Interviewer: The target is a flavodoxin domain-containing protein from Acinetobacter.

Target sequence: ALLFFAAPYIDQNAKPWLITYATQTGVAEQLAWSTATSLQEAHQPVQVKSVQQLTEADLQQHEQILFVISTYGTGEAPDLASNFAKKLLKTNLELQHVKYAVLALGSKEYPDTYCSFGHTVDEWLKNNGAKAFFDIIEVDNANPADIQNWNQALVKATKLDLHAVNIEK

Starting minibinder: ESKYEKFIKLMRKILKKIGTEESEDLLRNLEDNLEAYRDSSSAFNFLKFLFYQFQSYFPSYEYSDEEEEMIEELVELFEEIR

Predicted complex (target, then binder):
Amino acid sequence: ALLFFAAPYIDQNAKPWLITYATQTGVAEQLAWSTATSLQEAHQPVQVKSVQQLTEADLQQHEQILFVISTYGTGEAPDLASNFAKKLLKTNLELQHVKYAVLALGSKEYPDTYCSFGHTVDEWLKNNGAKAFFDIIEVDNANPADIQNWNQALVKATKLDLHAVNIEK
Amino acid sequence: ESKYEKFIKLMRKILKKIGTEESEDLLRNLEDNLEAYRDSSSAFNFLKFLFYQFQSYFPSYEYSDEEEEMIEELVELFEEIR
């Protein structure tokens, strides 16, 4: 007989979360997966996609989306986000059904372009009618205190008992 | 061979053996993200995500004795990786 797994129950009636990320060095990807597992541990169904994999259908089919977006030092989108930046972000969509949040990664060593791609994504979402759970959260050089702001904002906005989101470096 | 590599190999084998639409979807998700995580410090969260997603899809399926044995081995590997 199959042994029971020691795993969280996933609430099949809960609305699915979509978490998408644009990463330069892997930090955004780490935070996206850590956020995903935190939501799963709170019984939420979750899907994770890089922005390279993101489609218009994904945005039409999800009502709650988290964006974890890294910025190059020059302020541009990472190369792996090129389809997203060149096509989807230049599209006019109807996103009034979407609630979202943006975690923007950058470094204050590049003050002129600090977290600029994350802000570009945030502005695009607002311009297409999406409603933010909370104001964009910026992370300077993977600073743990800044990441804690993300944890706290998610708990406050969702009212879920979420475990802390962390990175290892 | 690391415990992470052992886990991924076993998960792949299990998902191929089960052969349902759900197992094929999870296998695709595993393969699409494997290159990004092979040497990443986020590998544990990726494996945890896969493990939890597997459990959410498959609790109602009847497994063969061989499949149950493989799943038990997967659970042991996951607990060792923690």

Designer: All structures and outcomes here are computed, judged from the predicted interface rather than measured.

Interviewer: Round one is F46N. In the binder's third helix, Phe46 rests against the target's Trp33. What happens?

Designer: Predicted affinity is about the same, so the starting design remains the current lead. Asn46 still touches Trp33, suggesting that this contact doesn't require an aromatic ring.

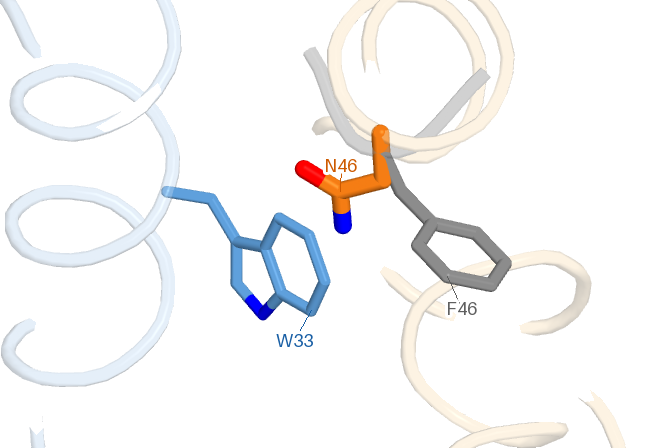
F46N beside the target's Trp33, with the old side chain gray, the new one orange and target residues blue. These views use one predicted model apiece and draw its polar contacts as dashes; the discussion ignores those that don't recur across predictions.

Interviewer: Next come D39T and F51Y. The binder's loop residue Asp39 has no lasting target contact, while Phe51, in helix three, meets the target's Phe5.

Designer: The pair is expected to help, and both mutations are kept. Thr39 makes no lasting contact either, and Tyr51 lies against the target's Phe4. Tyrosine retains a ring suited to that greasy loop, but neither mutation can be credited separately.

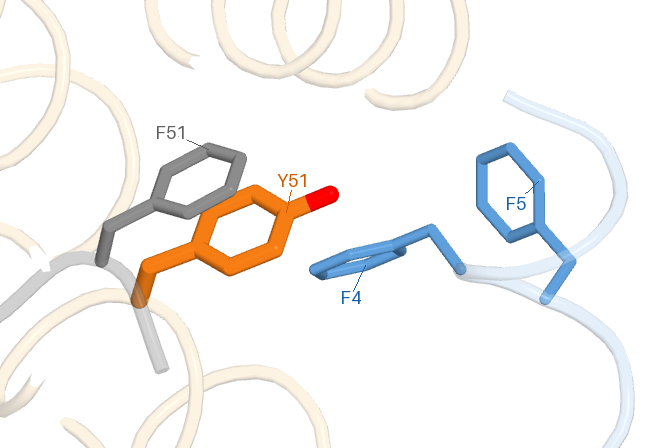
F51Y with the target's Phe4 and Phe5.

Interviewer: What about P59V with I71P? The binder's Pro59, in a loop, touches the target's Pro8, and Ile71, in helix four, touches its Phe4 and Phe5.

Designer: That variant is far less likely to bind, by the model, and is dropped. No reliable complex emerges. Proline lacks the backbone NH a helix needs, so Pro71 may distort helix four, though Val59 could contribute.

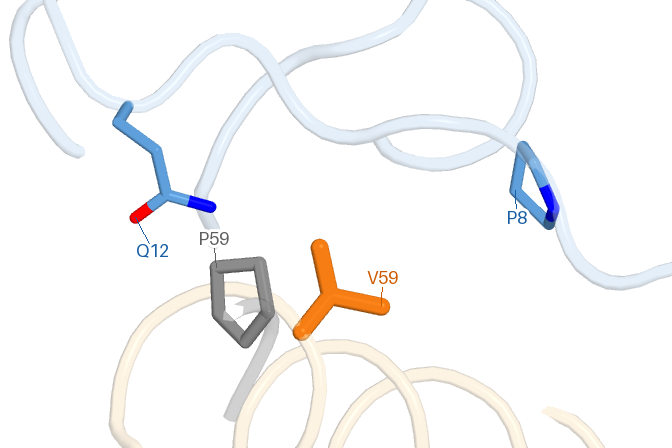
P59V near the target's Pro8 and Gln12.

Interviewer: Now Q55M, in helix three. Gln55 hydrogen-bonds to the target backbone at Phe4, Ala7 and Tyr9, and leans on Phe4 and Tyr9.

Designer: Predicted affinity is higher, making this the current lead. The binder shifts: Met55 and Tyr51 settle against the target's Ala7, and the binder's Asn33 hydrogen-bonds to the target's Tyr21. A flexible, nonpolar side chain may suit this hydrophobic loop well enough to outweigh the lost hydrogen bonds.

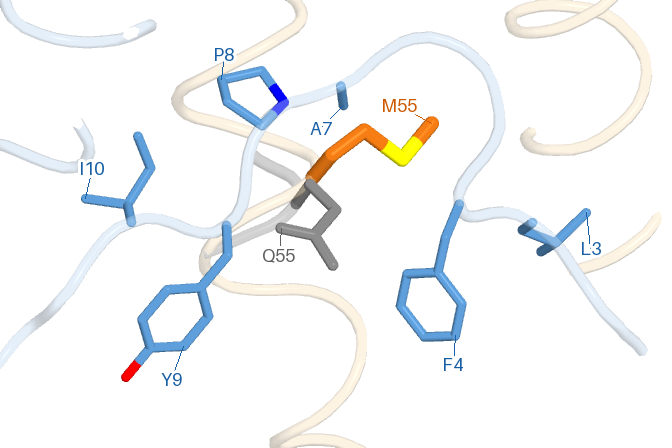
Q55M among the target's Leu3, Phe4, Ala7, Pro8, Tyr9 and Ile10.

Interviewer: Take A36L and K48P. Ala36, in helix two, grazes the target's Glu29 and Trp33. Lys48, in helix three, lies against the target's Thr37 and forms a salt bridge with its Glu41.

Designer: They are expected to hurt badly, and neither stays. The model finds no convincing placement. Proline removes the charge and probably disrupts the helix, while leucine may crowd its neighbors.

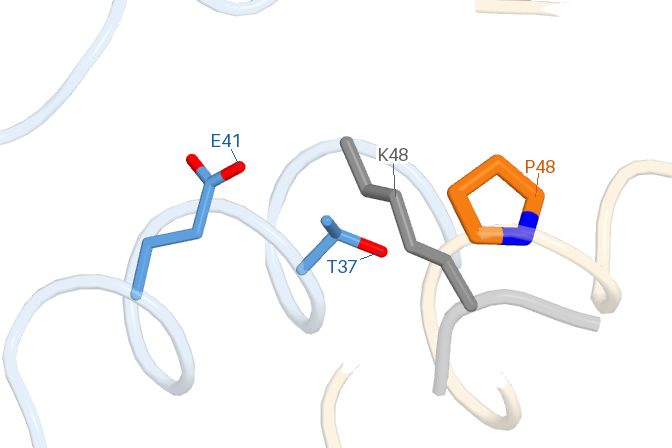
K48P with the target's Thr37 and Glu41.

Interviewer: And F49M with Y52F, both in helix three? Phe49 touches the target's Trp33, Ala36, Gln40, Val46 and Val48. Tyr52 touches the target's Ala7, Pro8, Gln40 and Glu41, hydrogen-bonding to that glutamate.

Designer: Predicted affinity is far lower, so the current lead stands. The binder's position becomes uncertain. Losing the flat ring at 49, the hydroxyl at 52, or both could be responsible.

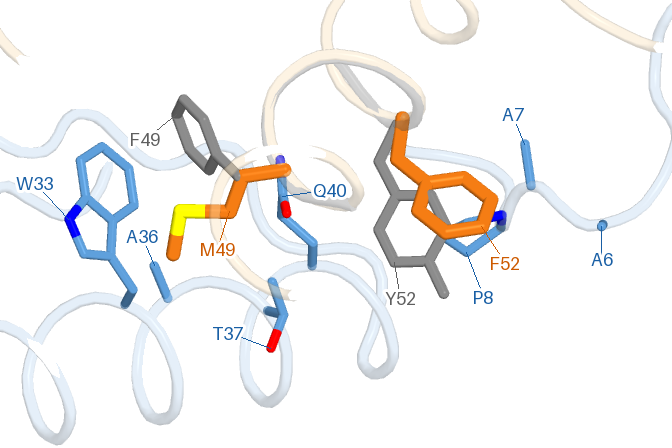
F49M and Y52F overlaid on the earlier pose, with target residues including Ala7, Pro8, Trp33 and Gln40.

Interviewer: Then N33R and Y51D. Asn33, in helix two, hydrogen-bonds to the target's Tyr21 and touches its Trp33. Tyr51 hydrogen-bonds to the target's Phe5 backbone and touches its Ala7.

Designer: By the model, this design is much less likely to bind, and it is set aside. There is no dependable structure to inspect. Aspartate may put a charge against a nonpolar loop, and arginine may be too long for asparagine's place.

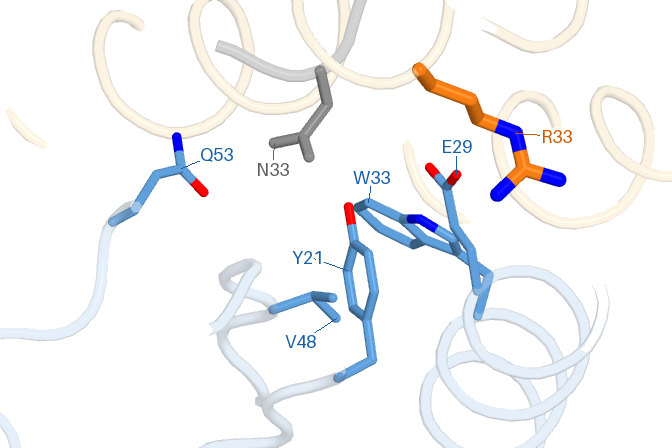
N33R near the target's Tyr21, Glu29, Trp33, Val48 and Gln53.

Interviewer: How does K48A do alone? It replaces the lysine that meets the target's Thr37 and Glu41.

Designer: It is predicted to bind far more weakly, so Lys48 stays. No clear binding arrangement remains. Alanine is comfortable in helices, which points to the loss of lysine's reach, charge or both.

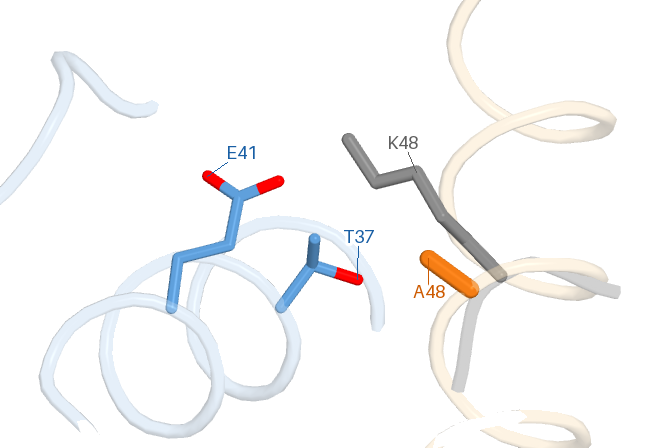
K48A with the target's Thr37 and Glu41.

Interviewer: Consider K48E with E72V. Lys48 has those same partners, and Glu72, in helix four, touches the target's Leu3.

Designer: Predicted affinity is much lower, and both are discarded. The model cannot place the binder reliably. Glu48 would plausibly repel the target's Glu41, and since removing lysine alone is so costly, we learn little about Val72.

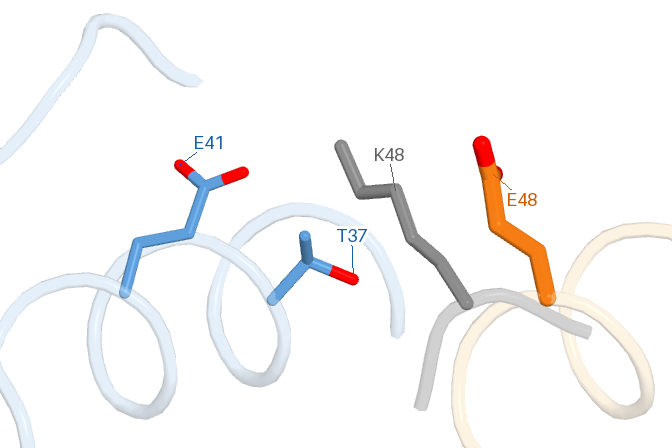
K48E beside the target's Thr37 and Glu41.

Interviewer: Next are N45Y and F49Y. Asn45, in helix three, touches the target's Trp33 and Ser34 and hydrogen-bonds to its Thr37. Phe49 occupies the patch around the target's Trp33, Gln40 and Val46.

Designer: This variant is predicted to bind more tightly and becomes the current lead. Tyr45 keeps Trp33 and Ser34, reaches the target's Ile167, and hydrogen-bonds to its Asn166 and the Glu168 backbone. Tyr49 retains most of its packing and adds a hydrogen bond to the Val46 backbone. Rings with polar tips seem to suit this mixed surface, though the two contributions can't be separated.

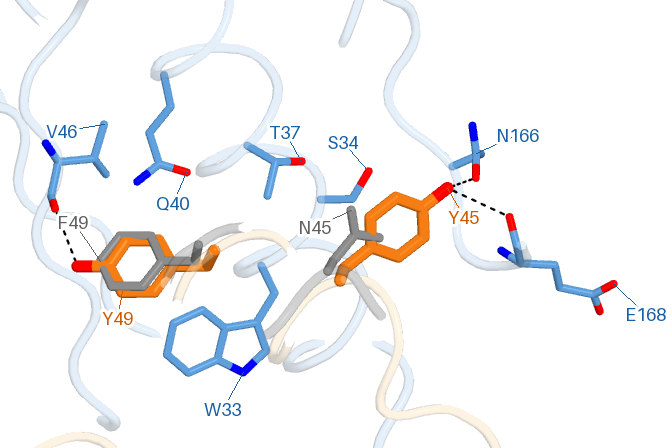
N45Y and F49Y with target residues including Trp33, Ser34, Val46, Asn166 and Glu168.

Interviewer: What does E24R do? Glu24, in helix two, has no persistent target contact.

Designer: Predicted affinity is essentially unchanged, and the mutation isn't adopted. Arg24 also stays clear of the target, probably explaining why reversing the charge matters so little.

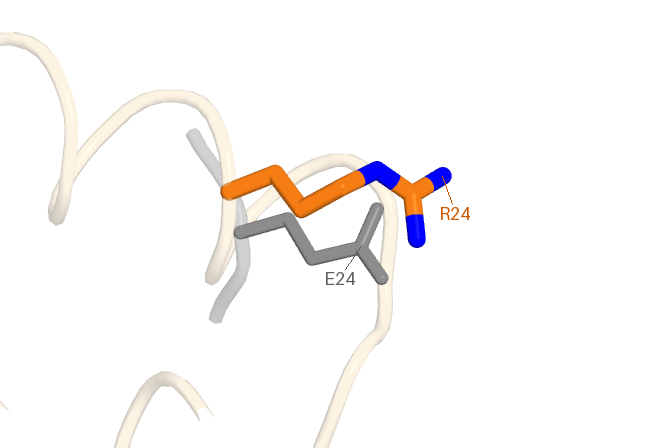
E24R, with no target residue near enough to draw.

Interviewer: And Y37F with F44L? In the current lead, Tyr37 in helix two has no stable target contact, and Phe44 in helix three touches the target's Lys169.

Designer: They are expected neither to help nor to hurt, so the current lead holds. Neither new residue holds a contact, suggesting both are peripheral. The binder's Lys48 also loses its salt bridge here, so that bond alone may not explain lysine's importance.

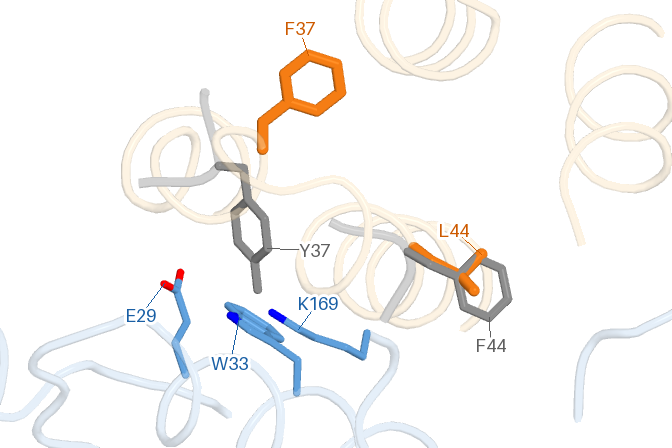
Y37F and F44L with the target's Glu29, Trp33 and Lys169.

Interviewer: Now Y49Q and Y57Q, in helix three. Tyr49 sits against the target's Trp33, Ala36, Gln40 and Val46, bonding to the Val46 backbone. Tyr57 just brushes the target's Gln12.

Designer: Together they are expected to hurt severely, and neither is retained. No trustworthy complex forms. Glutamine can hydrogen-bond but lacks a ring's broad face. As with Met49, that suggests this position needs an aromatic, although both variants carry a second mutation.

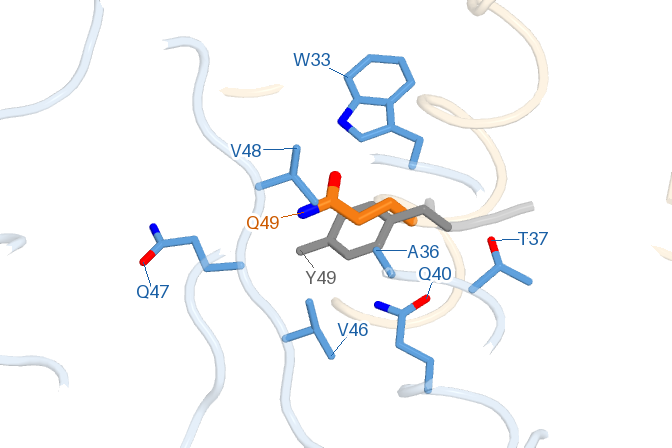
Y49Q with target residues including Trp33, Ala36, Gln40 and Val46.

Interviewer: What about K48G with E72D? Lys48 meets the target's Thr37 and Glu41, while Glu72 now has no regular partner.

Designer: The design is predicted to bind much more weakly and is passed over. The binder moves, Gly48 makes a backbone hydrogen bond to the target's Gln40, and Asp72 finds no lasting contact. Glycine offers no side chain and may loosen the helix, consistent with the other Lys48 replacements.

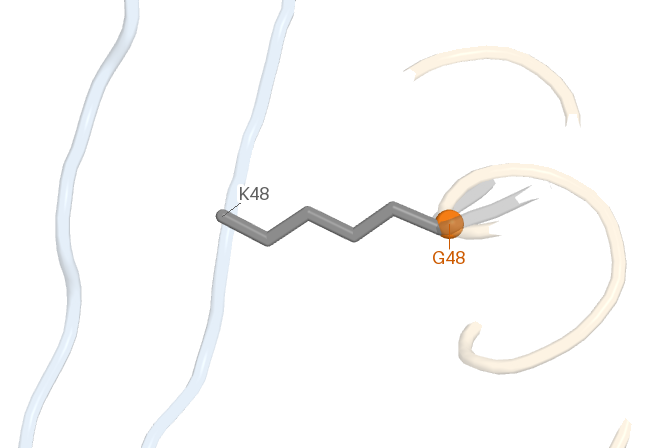
K48G, with the old binder overlaid on the new pose and no target residue near enough to draw.

Interviewer: Take Y37I and F46K. Tyr37 has no sustained target contact, and Phe46 rests on the target's Trp33.

Designer: Predicted affinity is lower, so both are left behind. Lys46 keeps Trp33 and gains a salt bridge with the target's Glu29, while Ile37 makes no lasting contact. The binder's Asn33 loses Trp33, but the contacts don't clearly explain the decline.

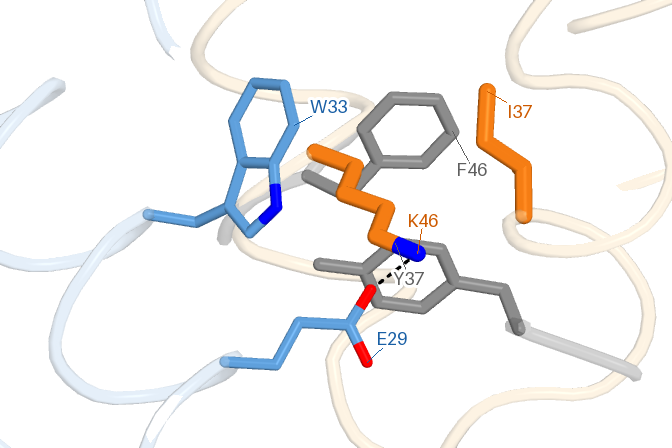
Y37I and F46K with the target's Glu29 and Trp33.

Interviewer: Then D32E and Y37M, in helix two. Asp32 skims the target's Gln53, and Tyr37 still lacks a steady partner.

Designer: This pair is more likely to bind, by the model, and both are kept. Glu32 makes a backbone hydrogen bond with Gln53, while Met37 has no lasting contact. The binder's Tyr45 trades the target's Asn166 and Ile167 for its Gln30. Helix two may settle better, since glutamate and methionine both favor helices, but the cause is unresolved.

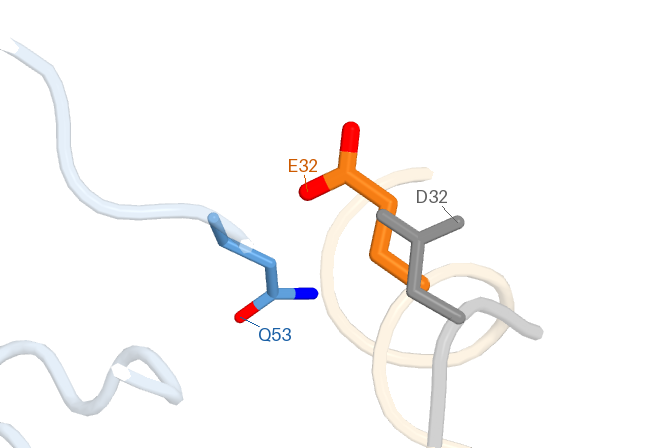
D32E with the target's Gln53.

Interviewer: Which design comes out best overall?

Designer: That one, carrying D32E, Y37M, D39T, N45Y, F49Y, F51Y and Q55M. Its predicted affinity is far higher than the starting design's, and the model is confident of its interface.

Final sequence: ESKYEKFIKLMRKILKKIGTEESEDLLRNLEENLEAMRTSSSAFYFLKYLYYQFMSYFPSYEYSDEEEEMIEELVELFEEIR

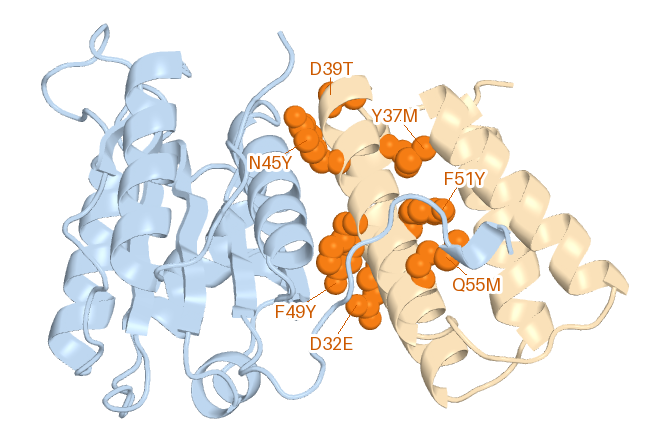
The final complex, with the target pale blue, the binder pale orange and side chains that differ from the start as orange spheres.

Interviewer: What does this target want from a binder?

Designer: The predictions favor an interface carried by helix three. The clearest requirement is Lys48, facing the target's Thr37 and Glu41. Paired mutations support tyrosines at 45 and 49 around the target's Trp33, with Tyr49 bonding to its Val46 backbone, and Tyr52 reaching its Glu41. The target's loop around Phe5 and Ala7 appears to suit a ring at binder position 51 and nonpolar methionine at 55. Positions 24, 37 and 44 look more tolerant, and 46 accepts asparagine.

The predictions argue against replacing Lys48 with small or acidic residues and, less directly, against removing the rings at 49 or 51 or putting proline inside the helices. An added salt bridge doesn't guarantee higher predicted affinity.